Researcher: Our antibody Fv covers a mostly helical surface of a bacterial DUF1330 domain-containing protein.

The target: MPNDSRPKGYWVAHVDVHDMERYKDYINANGPVFAEYDARFLVRGGGREVREGQFRSRTVVIEFKDFETAKACYDSMAYQDAKALRDPVSAGDMQIIEGYGE

The starting design: VH: EVQLQQSGPDLVKPGASVKISCKTSGYDFAIKRLHWVKQSHGKSLEWIGGINLFFGIKSYNQKFKDKATMTVDKSSSTGYMELRSLTSEDSAVYYCTRYDLSVKKGILSFYWGQGTLVTVSS VL: DIQMTQTTSSLSASLGDRVTITCSASQGIFNSLNWYQQKPDGTVKLLIYYAKRLQSGVPSRFSGSGSGTDYSLTISNLEPEDIATYYCQQFQEASLTFGGGTKLEIK

Here is the predicted structure of the unmutated complex.
Amino acid sequence: MPNDSRPKGYWVAHVDVHDMERYKDYINANGPVFAEYDARFLVRGGGREVREGQFRSRTVVIEFKDFETAKACYDSMAYQDAKALRDPVSAGDMQIIEGYGE
Amino acid sequence: EVQLQQSGPDLVKPGASVKISCKTSGYDFAIKRLHWVKQSHGKSLEWIGGINLFFGIKSYNQKFKDKATMTVDKSSSTGYMELRSLTSEDSAVYYCTRYDLSVKKGILSFYWGQGTLVTVSS
Amino acid sequence: DIQMTQTTSSLSASLGDRVTITCSASQGIFNSLNWYQQKPDGTVKLLIYYAKRLQSGVPSRFSGSGSGTDYSLTISNLEPEDIATYYCQQFQEASLTFGGGTKLEIK
């Protein structure tokens, strides 16, 4: 197999936004960062129906080339600076996970 | 428009301390990170450390952790770096540089101070 | 820490030449790389950010390229004011590191 058979990397986040006006500053700041890592939004706070369990109100799923790229984006200085904008105005659970494969 | 103005040159004796200031303009909503950089005569640029101006979170180059102390006065948008126990090896030009993650103009804005010459001489 | 290497410390070229300065990182930095010009008077100016993006006010004869660990700064038509030392610098990590610099002299 070619080297692009590696599984994708994903951010999966569930977030309550306490102040949407301030949270938009984070959204604006993170967009250019995600572009540098070729991130692709698969879910971006879209409509949802909770069937089981409890989840924070906003779900985000972001796809990256691979698991290492997804981790590198999160750990980057630029992303951590953007994240600081959301920390006081949101509460969230976020994980970086490796995709299943094809 | 962001401007960085550093304090003037210092001539100091070995064993003394010096405190360099870097005044930044603006209270915009962008995240601001201030970095300090050393350049000895004829040598490359060397990172000393960085401080997040909003949260005060600091990181230091291990080489400088016992030499330099960074602080910030948020109300005046001024960063400081104190160098202590000065030796001739500390003679250099010291730059502050501001690294802004702009929410409206792009990912990155980057500004440099004019440099502060520190000369350690007996 | 991420080590940044500029293997060419000094470079001479003629006016009008195309000049390329290279920089490598000890690990992938995802285009989190700046190019700086330092004039002989000590003034430092950002030329290129995020590896390829031209800073406002910088002449279009400057360009950046590369990815992963290997990056380049190109000056397409060398002019007298381009006498300077050029540094690459990574910002993937908050522990910023600089290349050793490439001093450009005009013949």

Modeller: All structures and binding outcomes here are computed, not measured. Numbering runs sequentially along each chain. Binder residues carry VH or VL, and unlabelled residues are the target's.

Researcher: The starting design is the current lead. VH Y99 and VL F91 both rest against M77. Which binds more strongly, the lead or VH Y99W/VL F91V?

Modeller: The lead, by a wide predicted margin. The variant has no reliable pose. Enlarging one ring and removing the other may spoil the fit around the methionine.

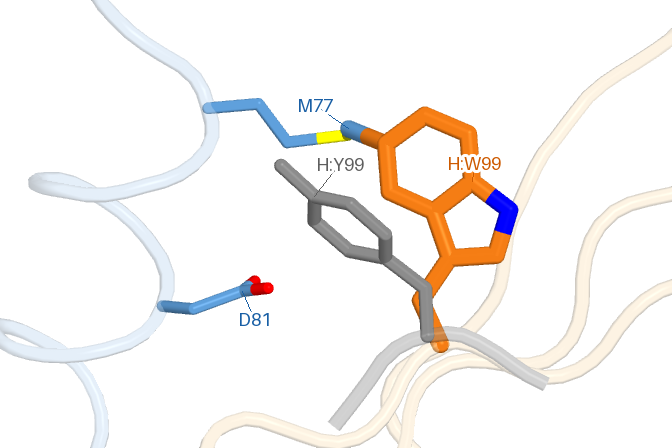
VH Y99W near target M77 and D81, with the old side chain gray, the new one orange and target residues blue. Dashes in these pictures mark polar contacts in a single prediction; the description keeps to bonds found in a majority of the models.

Researcher: VH I31 touches L85, and VL Y50 lies against E36. Is VH I31V/VL Y50K beneficial, detrimental or neutral?

Modeller: Detrimental, in the prediction. VH V31 meets D81 and L85, and VL K50 forms a salt bridge with E36. These contacts don't explain the loss, though an exposed salt bridge need not repay removing an aromatic ring.

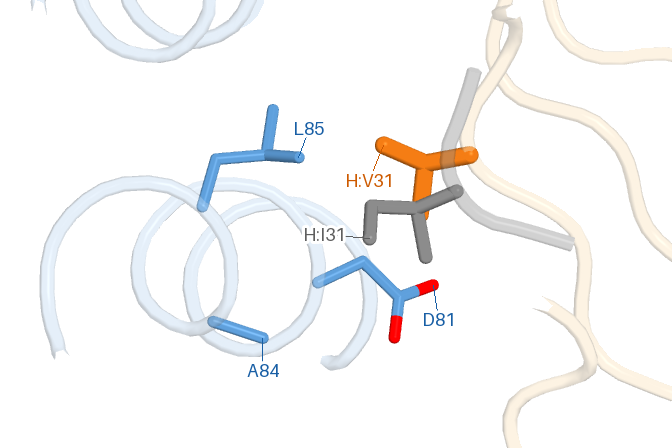
VH I31V beside target D81, A84 and L85.

Researcher: VH F55 contacts A84, while VL E93 only grazes M77. Does VH F55Y/VL E93I gain or lose affinity?

Modeller: Neither; predicted affinity is about unchanged, so the lead stays. VH Y55 adds a hydrogen bond to the A84 backbone, perhaps merely replacing one to water. VL I93 remains peripheral.

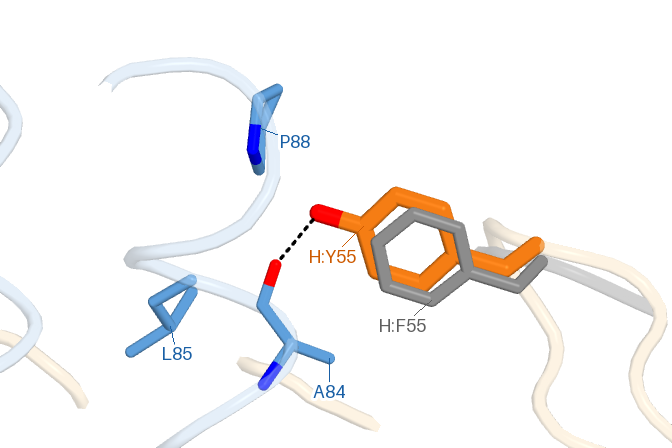
VH F55Y with target A84, L85 and P88.

Researcher: VH K58 has no steady contact, and VH L101 sits against A29 and A82. Is VH K58T/L101I a stronger binder or a weaker one?

Modeller: It is predicted to bind equivalently and is not adopted. VH T58 stays off the target, and VH I101 keeps A29 but loses A82. The site seems to tolerate either hydrophobic shape.

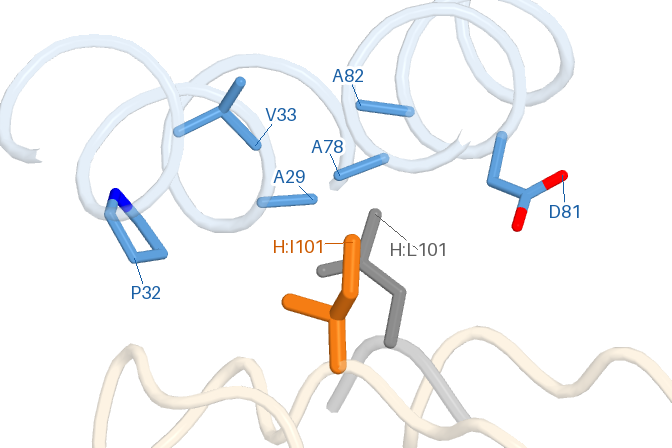
VH L101I among target A29, V33, A78 and A82.

Researcher: Next is VH F29Y with VL N31K/Y50N/Q92T. VH F29 has no steady contact, VL N31 skims E36, and VL Y50 leans on it. VL Q92 hydrogen-bonds to Y37 and the backbones of A72 and M77. How well does this variant bind?

Modeller: Probably far less well, and no convincing pose emerges. Threonine may be too short for the glutamine's side-chain bonds, but any of the substitutions could contribute.

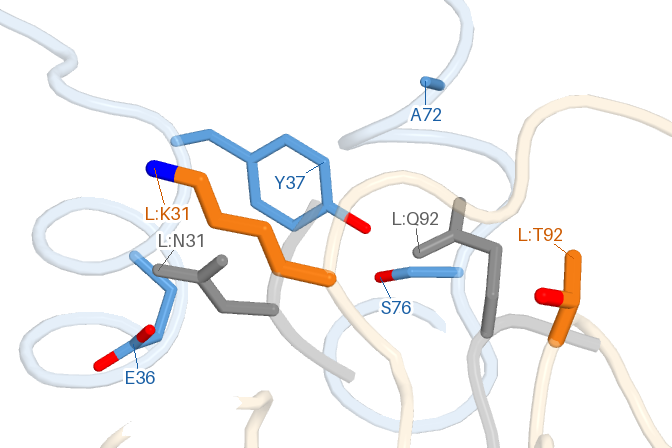
VL Q92T and N31K near target E36, Y37, A72 and S76.

Researcher: VH Y99W/VL Y50F changes rings that touch M77 and E36, respectively. Keep or toss?

Modeller: Toss; predicted binding is much worse, without a dependable pose. Both variants carrying VH W99 fare this way, suggesting tryptophan is too bulky beside M77, though it never appears alone.

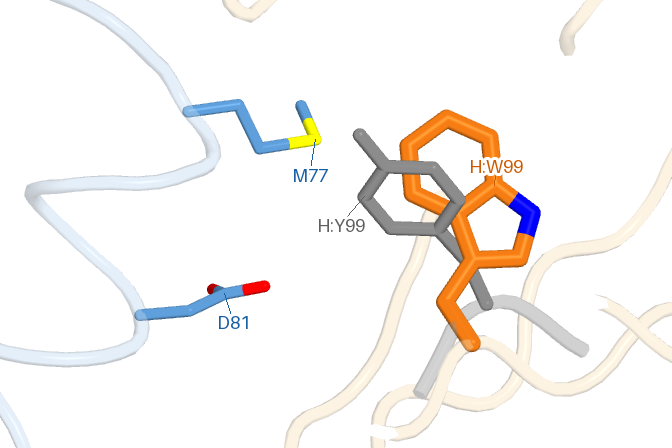
VH Y99W next to target M77 and D81.

Researcher: VH R33 lies along M77 and forms a salt bridge with D81. VL F30 nestles against Y37, T69 and A72. How does VH R33E/VL F30N rank against the lead?

Modeller: The lead is predicted to bind far more strongly, and the variant's placement is uncertain. Glutamate would likely repel D81, while asparagine gives up a broad hydrophobic face.

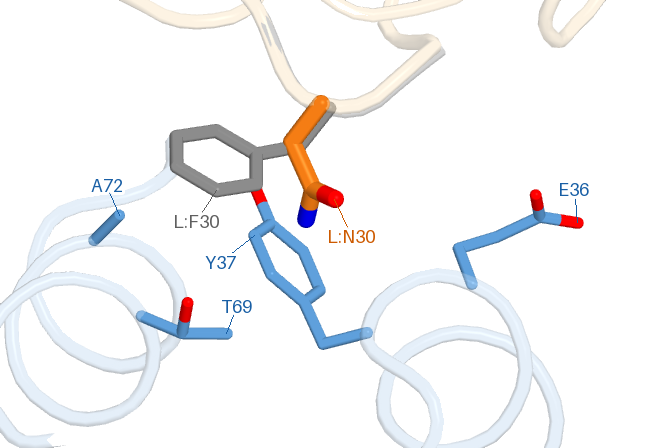
VL F30N near target Y37, T69 and A72, with the variant laid onto the earlier design's pose.

Researcher: VH V103 touches D25, and VL R53 pairs with E36. Which label fits VH V103A/VL R53K?

Modeller: Beneficial, by prediction, making this the current lead. VH A103 touches N28 instead, VL K53 preserves the salt bridge, and VL Q92 gains contact with S76. The smaller alanine may let the loop settle better, but the substitutions share the credit.

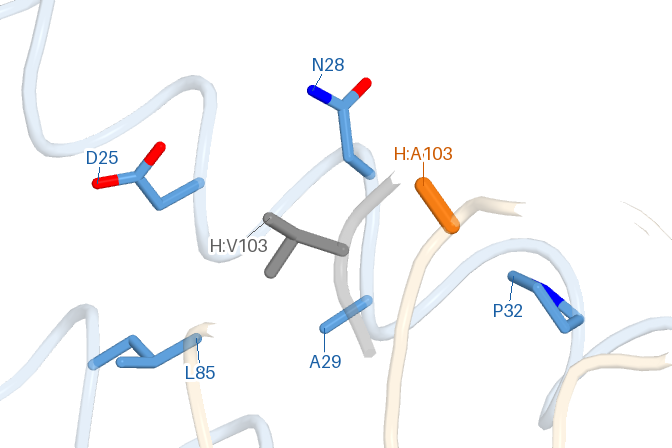
VH V103A with target D25, N28 and A29.

Researcher: VL Q92 has its hydrogen bonds and that S76 contact, and VL A94 abuts M77. Does VL Q92D/A94F gain or lose affinity?

Modeller: It loses a great deal of predicted affinity and has no trustworthy pose. Aspartate is shorter than glutamine and lacks its donor group, while phenylalanine may crowd M77.

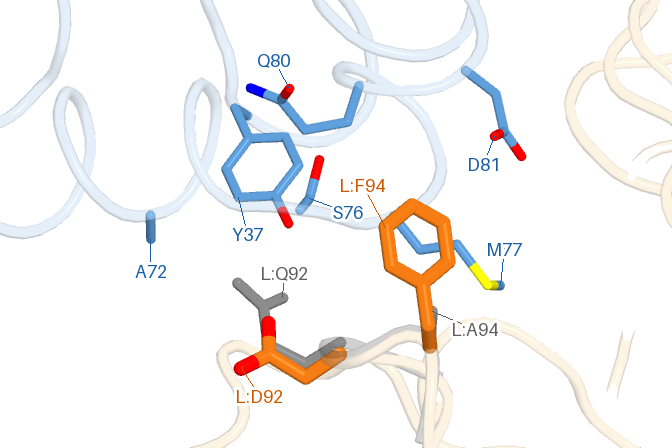
VL Q92D/A94F around target Y37, A72, S76 and M77.

Researcher: VL F30I/F91K/Q92L/L96I changes the ring against Y37, T69 and A72, the hydrogen-bonding glutamine, and VL F91 and L96 beside M77. Stronger or weaker?

Modeller: Much weaker in the model, with no clear binding position. Leucine cannot make side-chain hydrogen bonds, and lysine brings charge into a hydrophobic cluster. Neither effect is isolated.

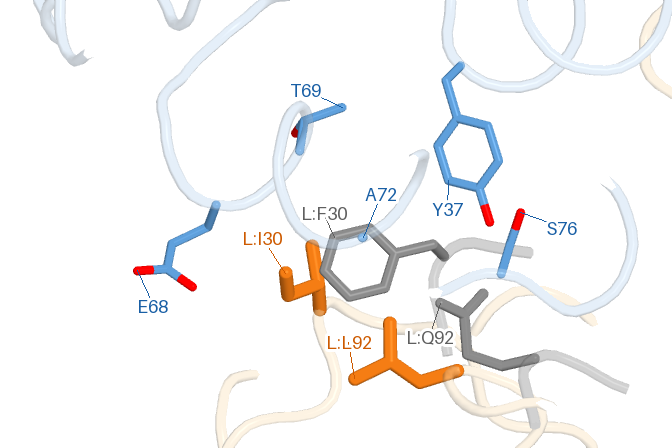
VL Q92L and F30I near target Y37, T69, A72 and S76.

Researcher: VH R33 engages M77 and D81, while VH H35 just brushes M77. After VH R33N/H35R, how well does the antibody bind?

Modeller: Probably less well. VH N33 and Y99 hydrogen-bond to D81, and VH R35 meets M77, but the salt bridge disappears. VH I31 also leaves L85, and VL A94 leaves M77. A nearby arginine apparently cannot replace the original.

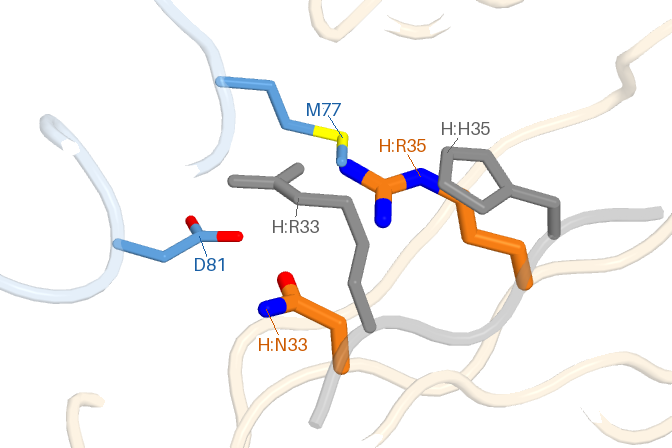
VH R33N/H35R with target M77 and D81.

Researcher: In the lead, VH I31 touches D81 and L85, VH F55 touches A84, and VH L101 touches A29 and A82. VH L108 hardly reaches A78. Keep or toss VH I31V/F55L/L101I/L108F?

Modeller: Keep; predicted binding improves, and this becomes the current lead. VH V31 and L55 retain their partners, VH I101 loosens, and VH F108 settles onto P32 and V33. Covering that hydrophobic patch is a plausible reason, though the substitutions come together.

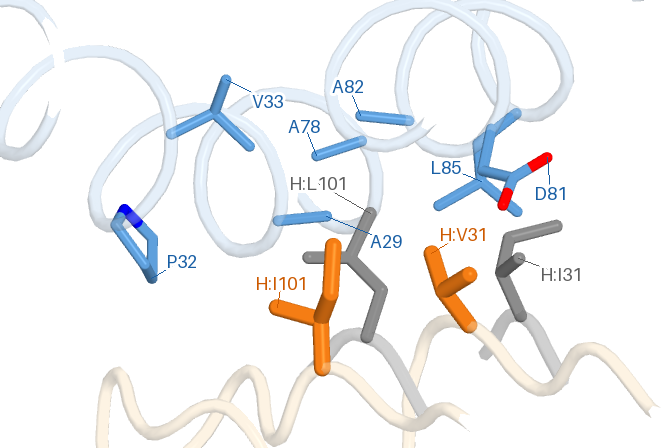
VH L101I and I31V near target A29, A82, D81 and L85.

Researcher: Now rank VH R33Y/I101V/A103D/F108R against the lead. It replaces the arginine at M77 and D81, the isoleucine loosely near A29, the alanine at N28, and the ring on P32 and V33.

Modeller: The lead appears far stronger. VH Y33 hydrogen-bonds to the D81 backbone, VH V101 meets A29 and D81, VH D103 grazes P32, and VH R108 finds no steady partner. Losing both the salt bridge and the hydrophobic cover probably outweighs the new contacts.

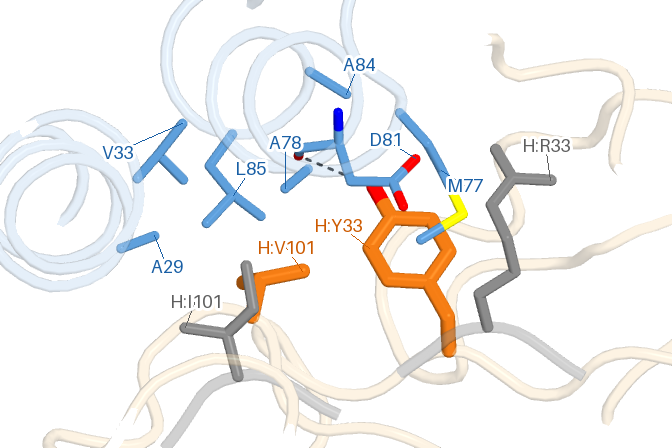
VH I101V and R33Y with target A29, M77 and D81.

Researcher: VH F108 covers P32 and V33, and VL Y50 borders E36. What label does VH F108W/VL Y50P get?

Modeller: Strongly detrimental, as predicted, with no credible pose. Tryptophan may overfill the site, or proline may distort the light-chain loop while removing its ring.

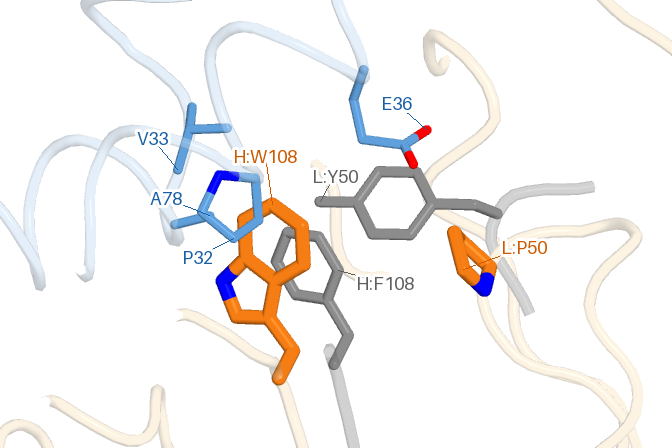
VH F108W and VL Y50P near target P32, V33 and E36.

Researcher: VH R33L/G106A alters the arginine at M77 and D81 and a glycine that skims P32. Is affinity gained or lost?

Modeller: Predicted affinity falls sharply. VH L33 touches D81 without balancing its charge, and no longer contacts M77. VH A106 still only skims P32, and VL F30 loses T69. Every variant lacking VH R33 fares worse, which points to the arginine, although each has other substitutions.

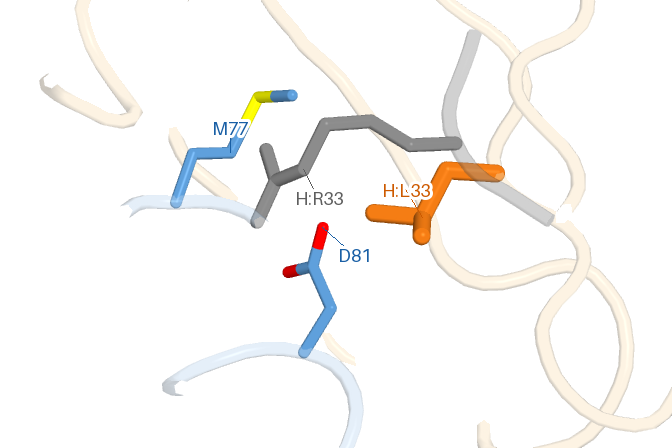
VH R33L beside target M77 and D81.

Researcher: VH Y99 rests against M77 and A78, and VH G106 has just that faint P32 contact. Is VH Y99F/G106F stronger or weaker?

Modeller: Stronger, according to the prediction, so it becomes the current lead. VH F99 keeps both partners, and VH F106 spreads over G31, P32 and A35, though VL L96 loses M77. The added hydrophobic cover probably helps, and removing the hydroxyl may too.

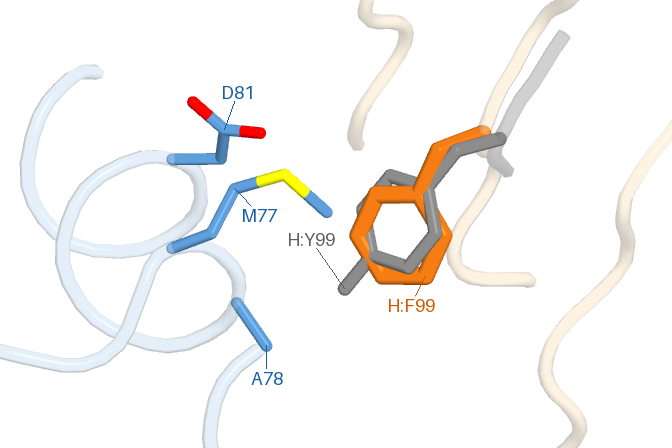
VH Y99F with target M77, A78 and D81.

Researcher: VH F54 contacts R22, A84, L85 and P88, and VH I101 contacts A29. VH F106 and F108 flank P32. How well does VH F54L/I101Q/F106Y/F108Y bind?

Modeller: Probably far less well. VH Q101 hydrogen-bonds to the A29 backbone, and VH Y108 to those of P32 and V33. But VH L54 merely brushes L85, VH Y106 keeps only P32, and VH N52 loses its hydrogen bond to D81. New polar bonds seem poor compensation for lost hydrophobic packing.

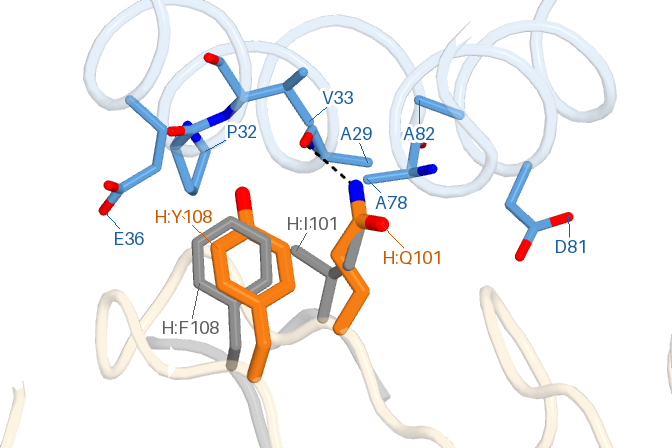
VH I101Q/F108Y among target A29, P32, V33 and A78.

Researcher: Neither VH A30 nor VH S102 touches the target steadily. VH A30I/S102D: keep or toss?

Modeller: Keep; binding is predicted to improve. VH I30 reaches L85, plausibly extending the hydrophobic contact there. VH D102 has no steady partner, so the contacts don't explain any part it plays.

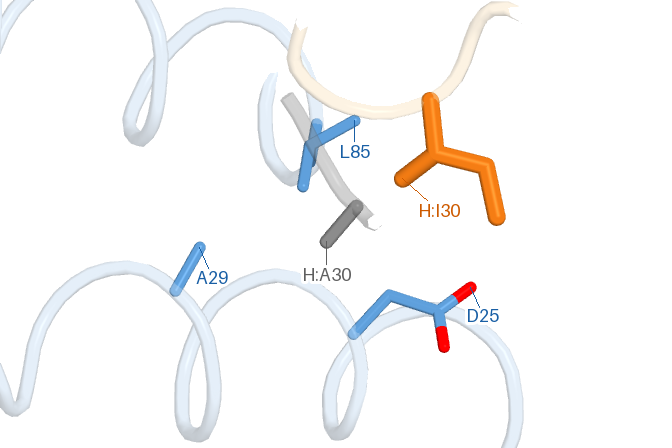
VH A30I near target D25, A29 and L85.

Researcher: Which design is best overall?

Modeller: That last variant, predicted to bind far better than the start, with a confidently modelled interface. It carries VH A30I/I31V/F55L/Y99F/L101I/S102D/V103A/G106F/L108F and VL R53K.

The final design: VH: EVQLQQSGPDLVKPGASVKISCKTSGYDFIVKRLHWVKQSHGKSLEWIGGINLFLGIKSYNQKFKDKATMTVDKSSSTGYMELRSLTSEDSAVYYCTRFDIDAKKFIFSFYWGQGTLVTVSS VL: DIQMTQTTSSLSASLGDRVTITCSASQGIFNSLNWYQQKPDGTVKLLIYYAKKLQSGVPSRFSGSGSGTDYSLTISNLEPEDIATYYCQQFQEASLTFGGGTKLEIK

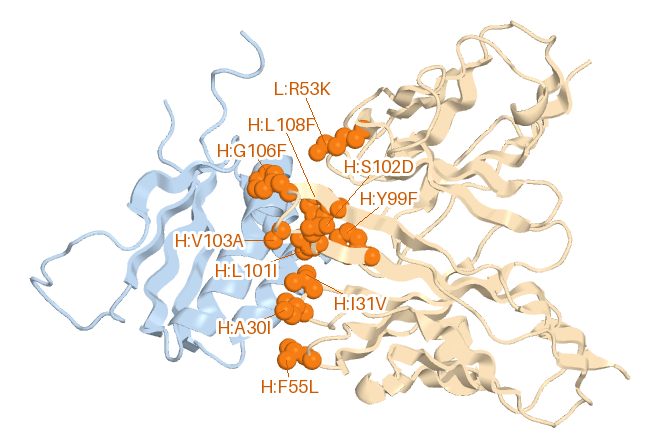
The final complex, with the target pale blue, the binder pale orange and side chains that differ from the start as orange spheres.

Researcher: What does this target want from a binder?

Modeller: The predictions favor hydrophobic cover around a few well-placed polar anchors. M77 suits the rings of VH F99 and VL F91, with small VL A94 alongside. The patch around P32 suits phenylalanines at VH 106 and 108. A84 and L85 take VH I30, V31, F54 and L55, while A29 and N28 take hydrophobic VH I101 and small VH A103.

The favored anchors are VH R33 at D81, supported by VH N52, and VL Q92 at Y37 and A72, beside the ring of VL F30. E36 suits a positive charge at VL 53 with tyrosine at VL 50.

The predictions argue against replacing those anchors, putting tryptophan at VH 99 or 108, or trading hydrophobic contacts for polar ones. Since the substitutions always come in groups, each single-position preference remains an inference.